Target, ClpS, the ATP-dependent Clp protease adapter protein from Sphaerotilaceae: MTEQTSSQIKNLLSQIAESRWQAVASAVDLTAAHQKNGQSVKTVQEAEFLMLAADPPPVYKVVLINDDFTPMEFVIFILQHFFHLNLDESTRIMLKIHHEGRGICGVYSKDVALTKVDQVSMAAKNAGHPLQCIMEAE
Binder, a nanobody, as it starts: EVQLVESGGGLVQPGGSLRLSCVGSGRIRDINYLGWYRQAPGQEPEFLARISSDDGTSYADSVKGRFTISRDLAKSTVYLQMDYLKPEDTAVYYCNAKTETGGTIAWGQGTQVTVSS

The predicted pose of the binder on its target:
């Protein structure tokens, strides 16, 4: 992707902020939850026993890392769009990232967390920002 | 650094098949996850498939049963086999790589797939 698409990228990010990424992100979250329950369970009683007897599946926190170059408003956009945080929550987490070097954006199943990291990575790359996103087991 | 190069895109008729390849080079030992995404004009990027270093796979519901991710470790290549292609599959297809901690370390430049009669 070349520099001549900067205006097109801004327009796309604007559209993304309106609604479509939320629909895609919700579909991805639903897909990951559905895939996680891929093993058949034969009775309600058996399902309750399996849930009580099994270790819970691991969950992962998705973390944004501070840098000196990514605009604060872009971080707020990422938090609102990909992590569905309201303005107050997004501002608080953005300030935490700025002051503490990192901030937790949400906690998800492994596959959802991996996808969130990729979505943020692509959005940052397309916007020309070095913003880093990682995940850590909780 | 890791470099990824996609190939295998092209024009195909509805109902046809394509196999995309993504060849990795550089510090490929750091790669723990390889994935495929696509983006159509005016659309947001869409997750398609992912394979982990232990060969665990994950698919988006929109392509499950039609698309298959696989890899060849000897060739440092990940594949996306796409069957029963539809006009809605028309997009630029990207592969990516992630570290063990899930950080994204590389995106390919993309390969165009066009499904049209």
């Amino acid at each position: 992707m070349t520099e001549q698409t900067s205006s097109q990228i801004k327009n796309l990010l604007s559209q993304i902020a309106e609604s479509r990424w939320q629909a895609v992100a919700s579909a991805v979250d639903l897909t990951a939850a559905h895939q996680k329950n891929g093993q058949s369970v034969k009775t309600v009683q058996e399902a309750e026993f399996l849930m009580l007897a099994a270790d819970p599946p691991p969950v992962y926190k998705v973390v944004l890392i501070n840098d000196d170059f990514t605009p604060m408003e872009f971080v707020i956009f990422i938090l609102q769009h990909f992590f569905h945080l309201n303005l107050d929550e997004s501002t608080r987490i953005m300030l935490k990232i700025h002051h503490e070097g990192r901030g937790i954006c949400g906690v998800y199943s492994k596959d959802v967390a991996l996808t969130k990291v990729d979505q943020v990575s692509m959005a940052a790359k397309n916007a020309g920002h070095p913003l880093q996103c990682i995940m850590e087991a909780e | 650094e890791v470099q990824l190069v996609e190939s295998g895109g092209g024009l195909v008729q509805p109902g046809g098949s394509l196999r995309l390849s993504c060849v990795g080079s550089g510090r490929i030992r750091d790669i723990n996850y390889l994935g495929w995404y696509r983006q159509a004009p005016g659309q947001e990027p869409e997750f398609l498939a992912r394979i982990s270093s232990d060969d665990g796979t994950s698919y988006a519901d929109s392509v499950k049963g039609r698309f298959t991710i696989s890899r060849d470790l000897a060739k440092s290549t990940v594949y996306l086999q796409m069957d029963y292609l539809k006009p809605e599959d028309t997009a630029v297809y990207y592969c990516n790589a992630k570290t063990e901690t899930g950080g994204t370390i590389a995106w390919g430049q993309g390969t165009q797939v066009t499904v049209s009669s």

ClpS helps deliver selected proteins to a protease. The nanobody docks on a ClpS helix running from Lys110 to Lys125, with the strand residues Cys133, Ile134 and Met135 alongside. The patch mixes acid (Asp111, Asp118), base (Lys110, Lys125) and greasy side chains (Leu114, Val117, Met122). Residues are numbered sequentially along each chain, so nanobody numbers follow no antibody scheme.

In the starting design, the nanobody's Arg50 forms salt bridges with ClpS Asp111 and Asp118, and Lys98 forms another with Asp118. Tyr37, Asn96 and Thr104 hydrogen-bond to Asp118, Tyr33 to Lys110, and Ser58 to Asp111. Thr101 makes a backbone-to-backbone hydrogen bond with Met135. Pro45, Tyr94 and Trp107 lie against Met122.

A structure prediction model supplies every structure and every effect on binding described here; nothing has been measured. The starting design is the first "current lead", and each step is compared with the lead of the moment.

Step 1 makes three swaps, Tyr33Ala + Ser58Gly + Thr104Asp, in CDR1, CDR2 and CDR3. What happens to the modelled interaction?
Result: It gets much weaker, and the current lead stays. The model no longer settles on a docking it trusts, so no new contacts can be read. Tyr33, Ser58 and Thr104 had bonded to ClpS Lys110, Asp111 and Asp118. One likely problem is that Asp104 brings negative charge towards Asp118, but the three effects cannot be separated.

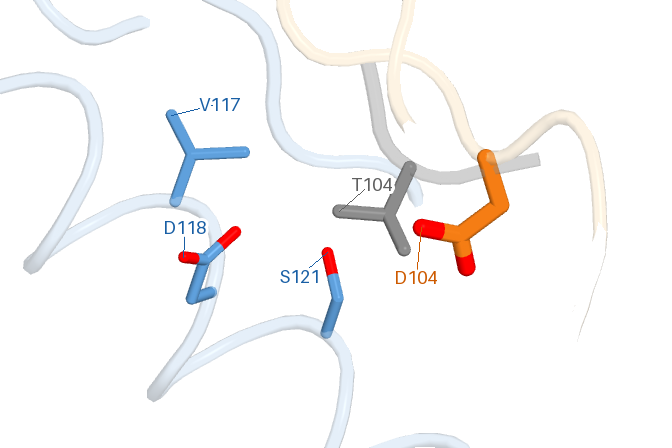
Close-up of Thr104Asp, with the old side chain in gray, the new one in orange and ClpS Val117, Asp118 and Ser121 in blue. Throughout, dashed lines are the polar contacts of just the one model drawn; some don't hold up in repeat predictions, and the text doesn't count them.

Step 2 tries Tyr59Thr + Asn96Tyr + Thr104Leu, one swap in CDR2 and two in CDR3. Does computed binding rise or fall?
Result: It goes down sharply, and the current lead is kept. Tyr59 had no steady contact with ClpS, but Asn96 and Thr104 both hydrogen-bonded to Asp118. Leu104 cannot make such a bond with its side chain, which may contribute. No reliable docking emerges to show more.

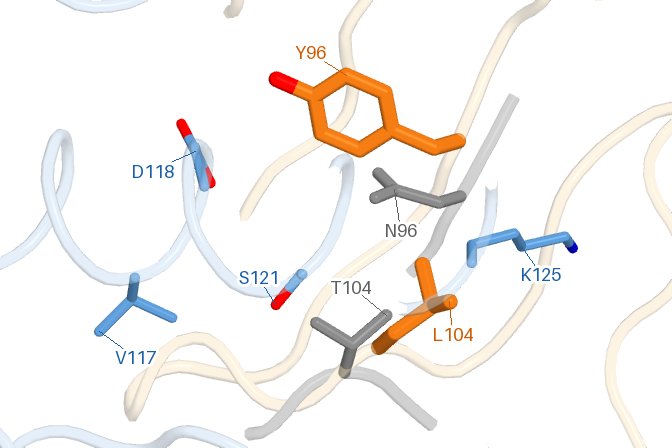
Close-up of Thr104Leu and Asn96Tyr, with ClpS Val117, Asp118, Ser121 and Lys125.

Step 3 combines Arg50Asp in CDR2 with Lys98Trp + Gly102Ser in CDR3. How does the trio rank?
Result: Far lower than the current lead, which remains in place. Arg50 had bridged ClpS Asp111 and Asp118, and Lys98 had also paired with Asp118; Gly102 made only light contact. Asp50 would probably repel the two acids that Arg50 attracted. The predicted docking is too uncertain to divide the blame.

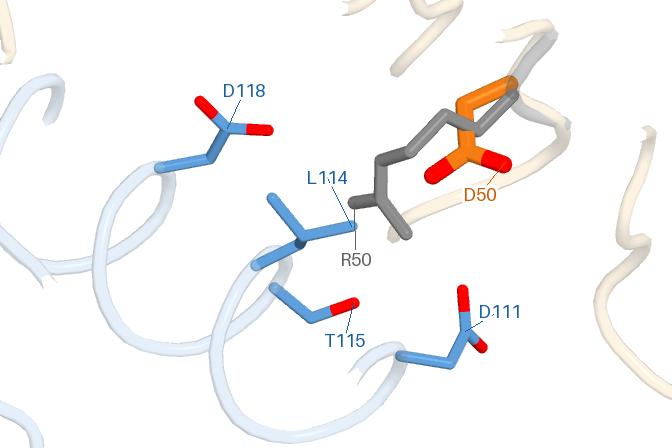
Close-up of Arg50Asp, laid onto the earlier design's pose, with ClpS Asp111, Leu114, Thr115 and Asp118.

Step 4 is a single CDR2 swap, Ser58Asn, exchanging one polar side chain for a larger one. Is the complex stabilized?
Result: No, it is predicted to be strongly destabilized, and the current lead stands. Ser58 had hydrogen-bonded to ClpS Asp111. Asn can also form hydrogen bonds, so its extra size is the likelier difficulty, though the model offers no dependable pose to confirm that.

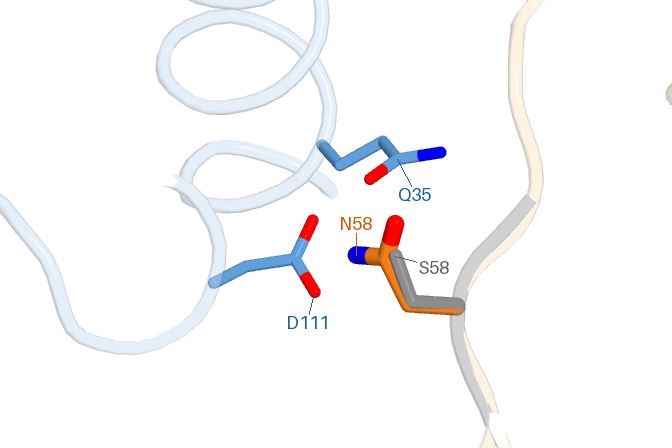
Close-up of Ser58Asn, laid onto the earlier design's pose, with ClpS Gln35 and Asp111.

Step 5 brings Ser58His + Tyr59Asn in CDR2 and Gly103Tyr in CDR3. Can the added aromatic ring improve matters?
Result: The combination is predicted to bind more weakly, so the current lead is unchanged. The nanobody shifts on ClpS. Tyr103 now lies against Gln132 and Ile134, and Tyr37 gains contact with Met122. However, His58 only grazes Asp111, and Thr104 loses both Asp118 and Ser121. The new contacts perhaps fail to repay those lost polar ones.

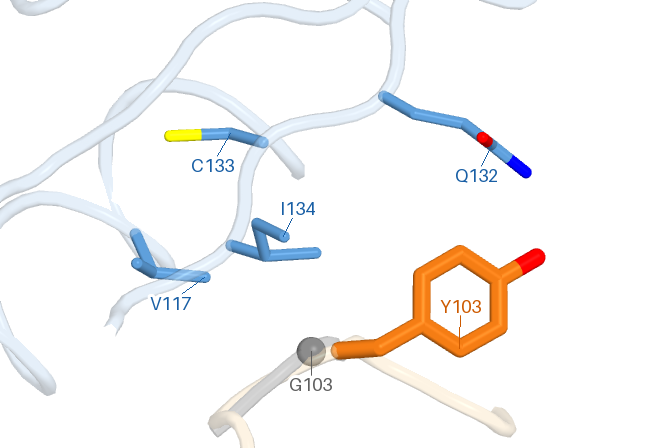
Close-up of Gly103Tyr, with ClpS Val117, Gln132, Cys133 and Ile134.

Step 6 tests Tyr33Ile + Ser58Glu + Gly102Leu, one swap in each CDR. Where does it rank?
Result: Lower than the current lead, which is retained. Ile33 still rests on ClpS Leu114 but gives up the hydrogen bond to Lys110. Glu58 sits beside Asp111, where like charges probably repel. Leu102 makes only slight contact with Cys133 and Ile134. Elsewhere, Arg50 loses its salt bridge with Asp118, and Lys98 no longer lies against that residue.

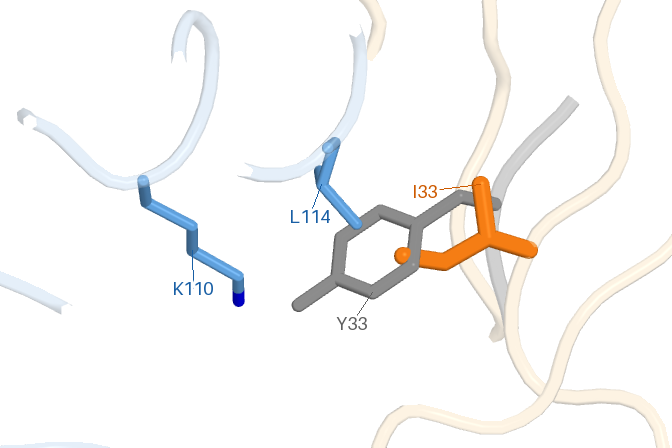
Close-up of Tyr33Ile, with ClpS Lys110 and Leu114.

Step 7 changes only CDR3, with Lys98Arg. Is one positive side chain as good as another here?
Result: Not in this setting: the modelled interaction gets much weaker, and the current lead holds. Lys98 had paired with ClpS Asp118, hydrogen-bonded to the backbone of Leu114 and rested on both residues. Arg keeps the charge, yet the model finds no docking it trusts. The contacts do not explain why.

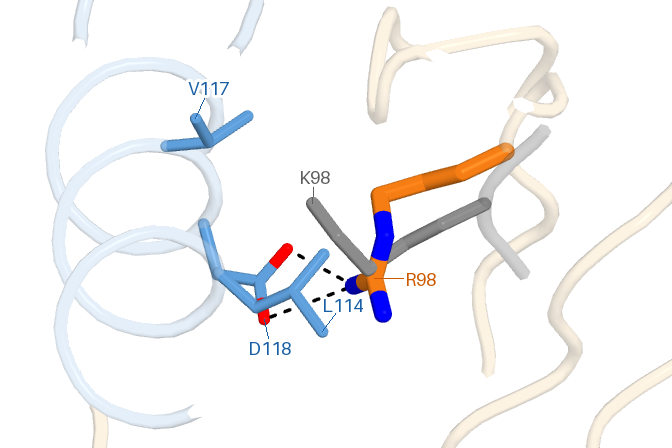
Close-up of Lys98Arg, with ClpS Leu114, Val117 and Asp118.

Step 8 makes the small CDR3 swap Thr101Ser, which removes one methyl group. Does so little matter?
Result: Yes, computed binding goes down, and the current lead stays. Thr101 had shared a backbone-to-backbone hydrogen bond with ClpS Met135; Ser101 merely brushes that residue. The smaller side chain may let the loop settle differently, since the lost bond did not involve the side chain itself.

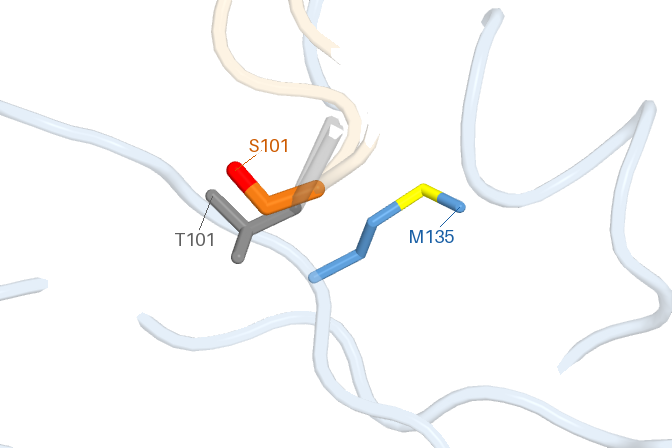
Close-up of Thr101Ser, with ClpS Met135.

Step 9 places a charge late in CDR3 with Ile105Arg. What follows?
Result: The swap is predicted to destabilize the complex severely, leaving the current lead in place. Ile105 had no steady contact with ClpS, so no lost contact accounts for the fall, and the new docking is too doubtful to supply a reason.

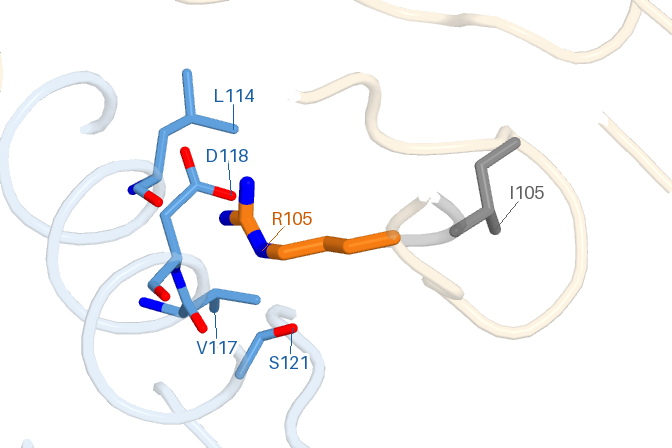
Close-up of Ile105Arg, laid onto the earlier design's pose, with ClpS Leu114, Val117, Asp118 and Ser121.

Step 10 joins Tyr33Leu in CDR1 to Lys98His + Thr104Ser in CDR3. Do these replacements serve as well?
Result: They rank much lower together, and the current lead is kept. Tyr33 had bonded to ClpS Lys110, while Lys98 and Thr104 had both engaged Asp118. Leu33 has no polar group to renew the Lys110 bond, a plausible part of the loss. Without a credible pose, the shares remain unknown.

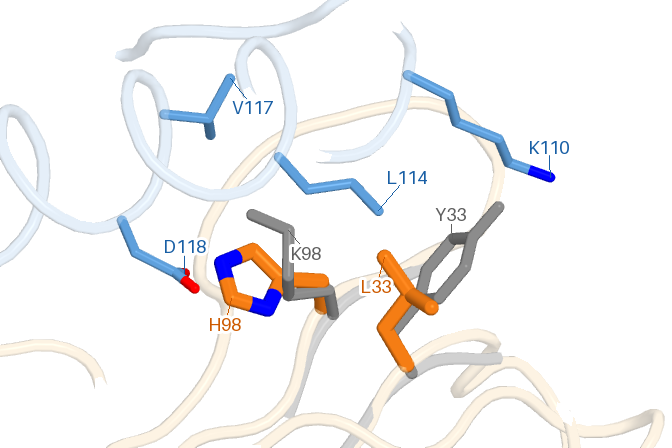
Close-up of Lys98His and Tyr33Leu, laid onto the earlier design's pose, with ClpS Lys110, Leu114, Val117 and Asp118.

Step 11 stays within CDR3: Asn96Tyr + Lys98Pro + Thr101Asp. Can the loop absorb all three?
Result: Apparently not; the set is predicted to bind far more weakly, and the current lead remains. The original residues had reached ClpS Asp118, Leu114 and Met135. Proline's rigid ring may disturb the loop, but the docking is unresolved and no single swap can be blamed.

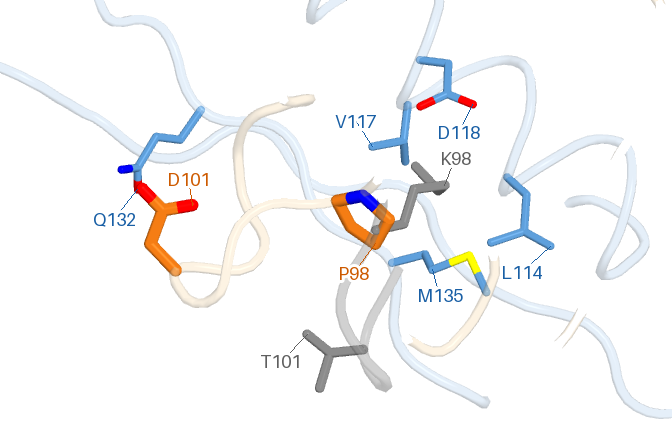
Close-up of Lys98Pro and Thr101Asp, laid onto the earlier design's pose, with ClpS Leu114, Val117, Asp118, Gln132 and Met135.

Step 12 tries Arg50Lys in CDR2 with Lys98Arg + Thr101Gly in CDR3. Is keeping both positive charges enough?
Result: No, the modelled interaction gets much weaker, and the current lead survives. Arg50 had bridged ClpS Asp111 and Asp118 and bonded to Thr115. Lys50 keeps the charge but has a smaller polar end, which may serve this site less well. Lys98Arg already ranks far lower alone, so the effect of Arg50Lys stays uncertain.

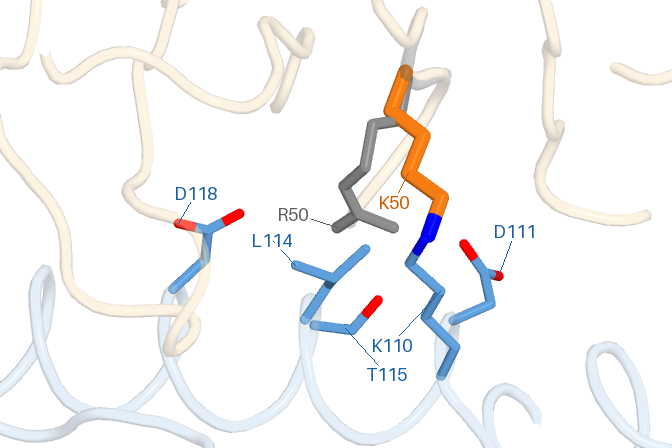
Close-up of Arg50Lys, laid onto the earlier design's pose, with ClpS Lys110, Asp111, Leu114, Thr115 and Asp118.

Step 13 isolates the CDR2 position with Arg50Met, replacing a long charged side chain with a long neutral one. What does the charge contribute?
Result: A great deal, by this prediction: computed binding goes down steeply, and the current lead stays. Met cannot form the salt bridges that Arg50 made with ClpS Asp111 and Asp118, the likeliest reason for the fall. The model gives no trustworthy replacement pose.

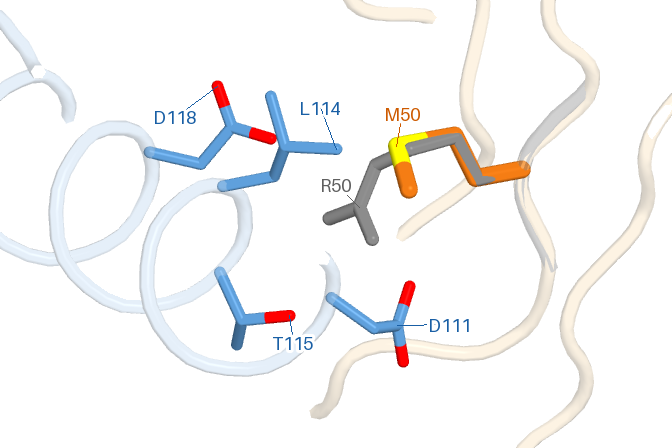
Close-up of Arg50Met, laid onto the earlier design's pose, with ClpS Asp111, Leu114, Thr115 and Asp118.

Step 14 combines Gly56Glu in CDR2 with Lys98Arg + Ile105Arg in CDR3. What do the three do together?
Result: They are predicted to bind much more tightly, and this design becomes the current lead. Arg98 retains the salt bridge with ClpS Asp118 and the bond to the Leu114 backbone. Neither Glu56 nor Arg105 touches ClpS steadily. Elsewhere, Gln39 bonds to Asn126, the backbone of Pro45 bonds to Gln119, and Glu100 lies against Lys110, while Tyr33 loses some contact with Lys110. Lys98Arg and Ile105Arg each rank far lower alone, so the gain belongs to the combination; the contacts do not fully explain it.

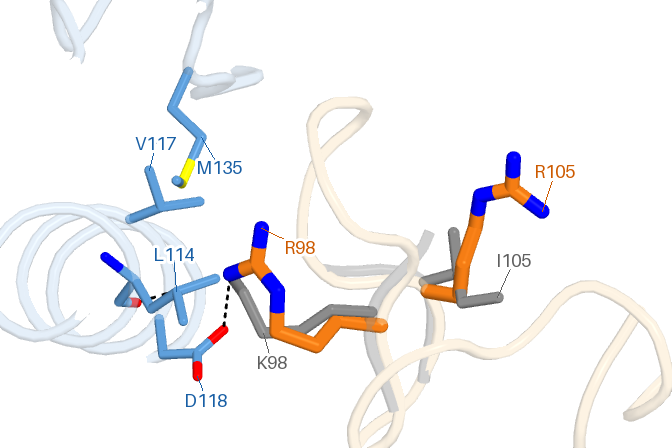
Close-up of Lys98Arg and Ile105Arg, with ClpS Leu114, Val117, Asp118 and Met135.

Step 15 starts from that new lead and adds Arg50His in CDR2 with Thr101Tyr + Thr104Asn in CDR3. Does it advance?
Result: It ranks far lower, and the current lead is unchanged. Arg50 had paired with ClpS Asp111, Thr101 had held the Met135 backbone, and Thr104 had bonded to Asp118. His is shorter than Arg and usually mostly uncharged, so it probably replaces the salt bridge poorly. The pose is too unsure to isolate that effect.

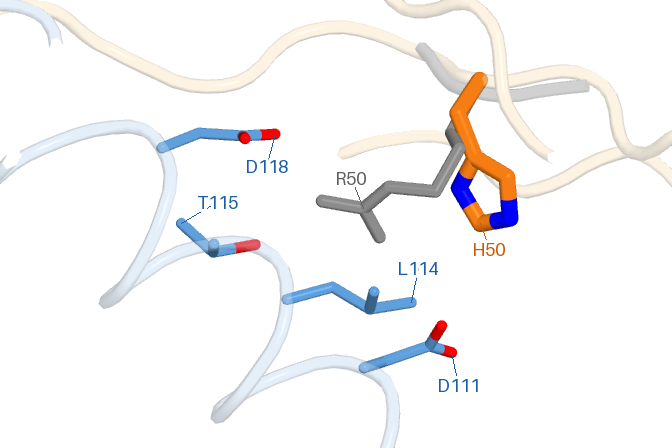
Close-up of Arg50His, laid onto the earlier design's pose, with ClpS Asp111, Leu114, Thr115 and Asp118.

Step 16 makes one CDR1 swap, Tyr33Arg. How does a positive charge fare here?
Result: Badly: the complex is predicted to be strongly destabilized, and the current lead stays. Arg33 still rests on ClpS Leu114, but the hydrogen bond to Lys110 gives way to two positive charges close together, which probably repel. Glu100 also loses its contact with Lys110.

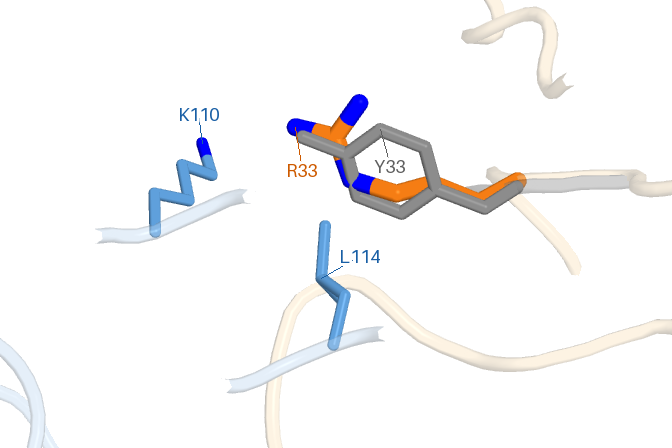
Close-up of Tyr33Arg, with ClpS Lys110 and Leu114.

Step 17 rewrites part of CDR3 with Arg98Asp + Glu100Gly + Thr101Arg. Can the loop find another way to hold on?
Result: It does find one, but the modelled interaction gets much weaker, and the current lead is kept. The nanobody moves, and Arg105 now pairs with ClpS Asp118 and touches Val117 and Ser121. Against this, Asp98 loses its partner, Gly100 lets go of Lys110 and Arg101 lets go of Met135. Contacts from Gln39, Pro45 and Phe47 disappear too. Reversing the charge at 98, near Asp118, is a likely handicap, though not an isolated one.

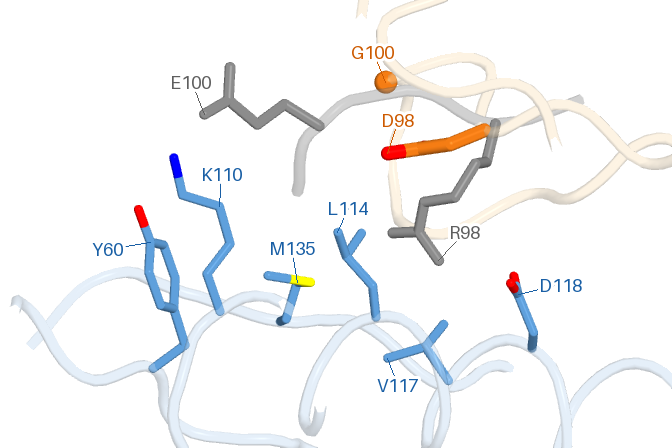
Close-up of Arg98Asp and Glu100Gly, with ClpS Tyr60, Lys110, Leu114, Val117, Asp118 and Met135.

Step 18 returns to the current lead and makes one swap, Arg98Leu. What happens when the charge gives way to a greasy side chain?
Result: Computed binding goes up, and this design takes the lead. Leu98 gives up the salt bridge with ClpS Asp118 but lies against Leu114 and Val117, where a greasy side chain plausibly fits well. Glu44 now touches His81, Glu100 meets Met135, and the backbone of Gly102 bonds to Gln132. Contacts from Gln39, Pro45 and Phe47 to Asn126, Gln119 and Thr115 are lost.

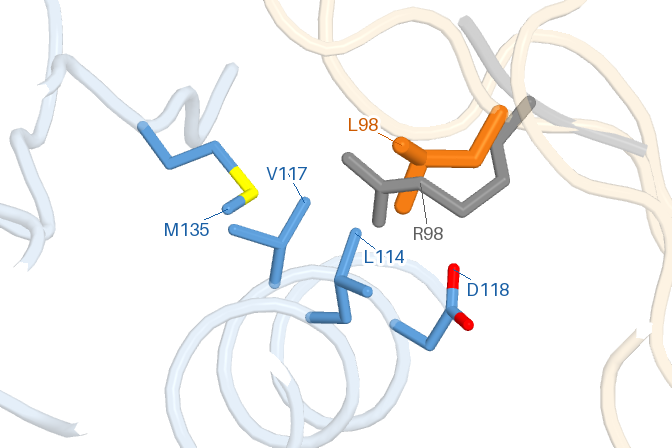
Close-up of Arg98Leu, with ClpS Leu114, Val117, Asp118 and Met135.

The best design overall is therefore the start plus Gly56Glu + Lys98Leu + Ile105Arg, predicted to bind much more tightly than the start: EVQLVESGGGLVQPGGSLRLSCVGSGRIRDINYLGWYRQAPGQEPEFLARISSDDETSYADSVKGRFTISRDLAKSTVYLQMDYLKPEDTAVYYCNALTETGGTRAWGQGTQVTVSS

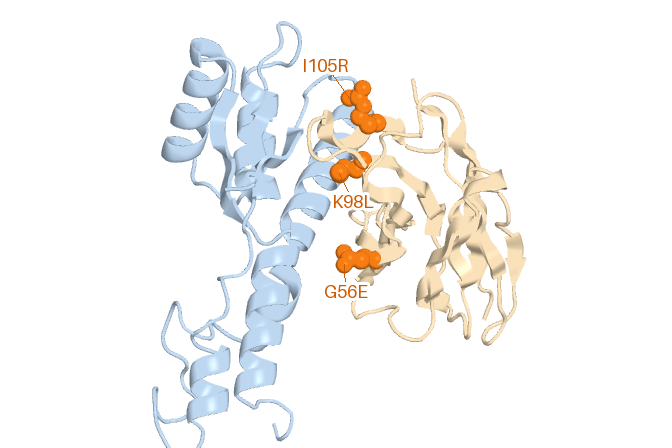
The whole final complex, with ClpS in pale blue, the nanobody in pale orange and the side chains that differ from the start as orange spheres.

What does this ClpS site want from a binder? The predictions favor Arg at position 50, facing Asp111 and Asp118. Every replacement tried there ranks far lower, although only Met is tested alone. They favor Tyr at 33, which combines contact with Leu114 and a hydrogen bond to Lys110; Arg is clearly disfavored there, while Ala, Ile and Leu appear only in weaker combinations. Small, polar Ser suits position 58 beside Asp111, and Asn alone is much worse.

Asp118 remains a polar anchor in the final model, served by Tyr37, Arg50, Asn96 and Thr104. Changes at 96 and 104 occur only in losing groups, so keeping Asn and Thr is sensible but not proven necessary. Position 98 favors Leu against Leu114 and Val117, at least in the later lead. Contact with the Met135 backbone also seems useful: Thr101Ser loses it and ranks lower, while in the final model Glu100 provides it.

The predictions advise against adding acids near Asp111 or Asp118, or a positive charge near Lys110. They also advise testing swaps in context, because Lys98Arg and Ile105Arg each fail alone yet belong to a much stronger trio with Gly56Glu.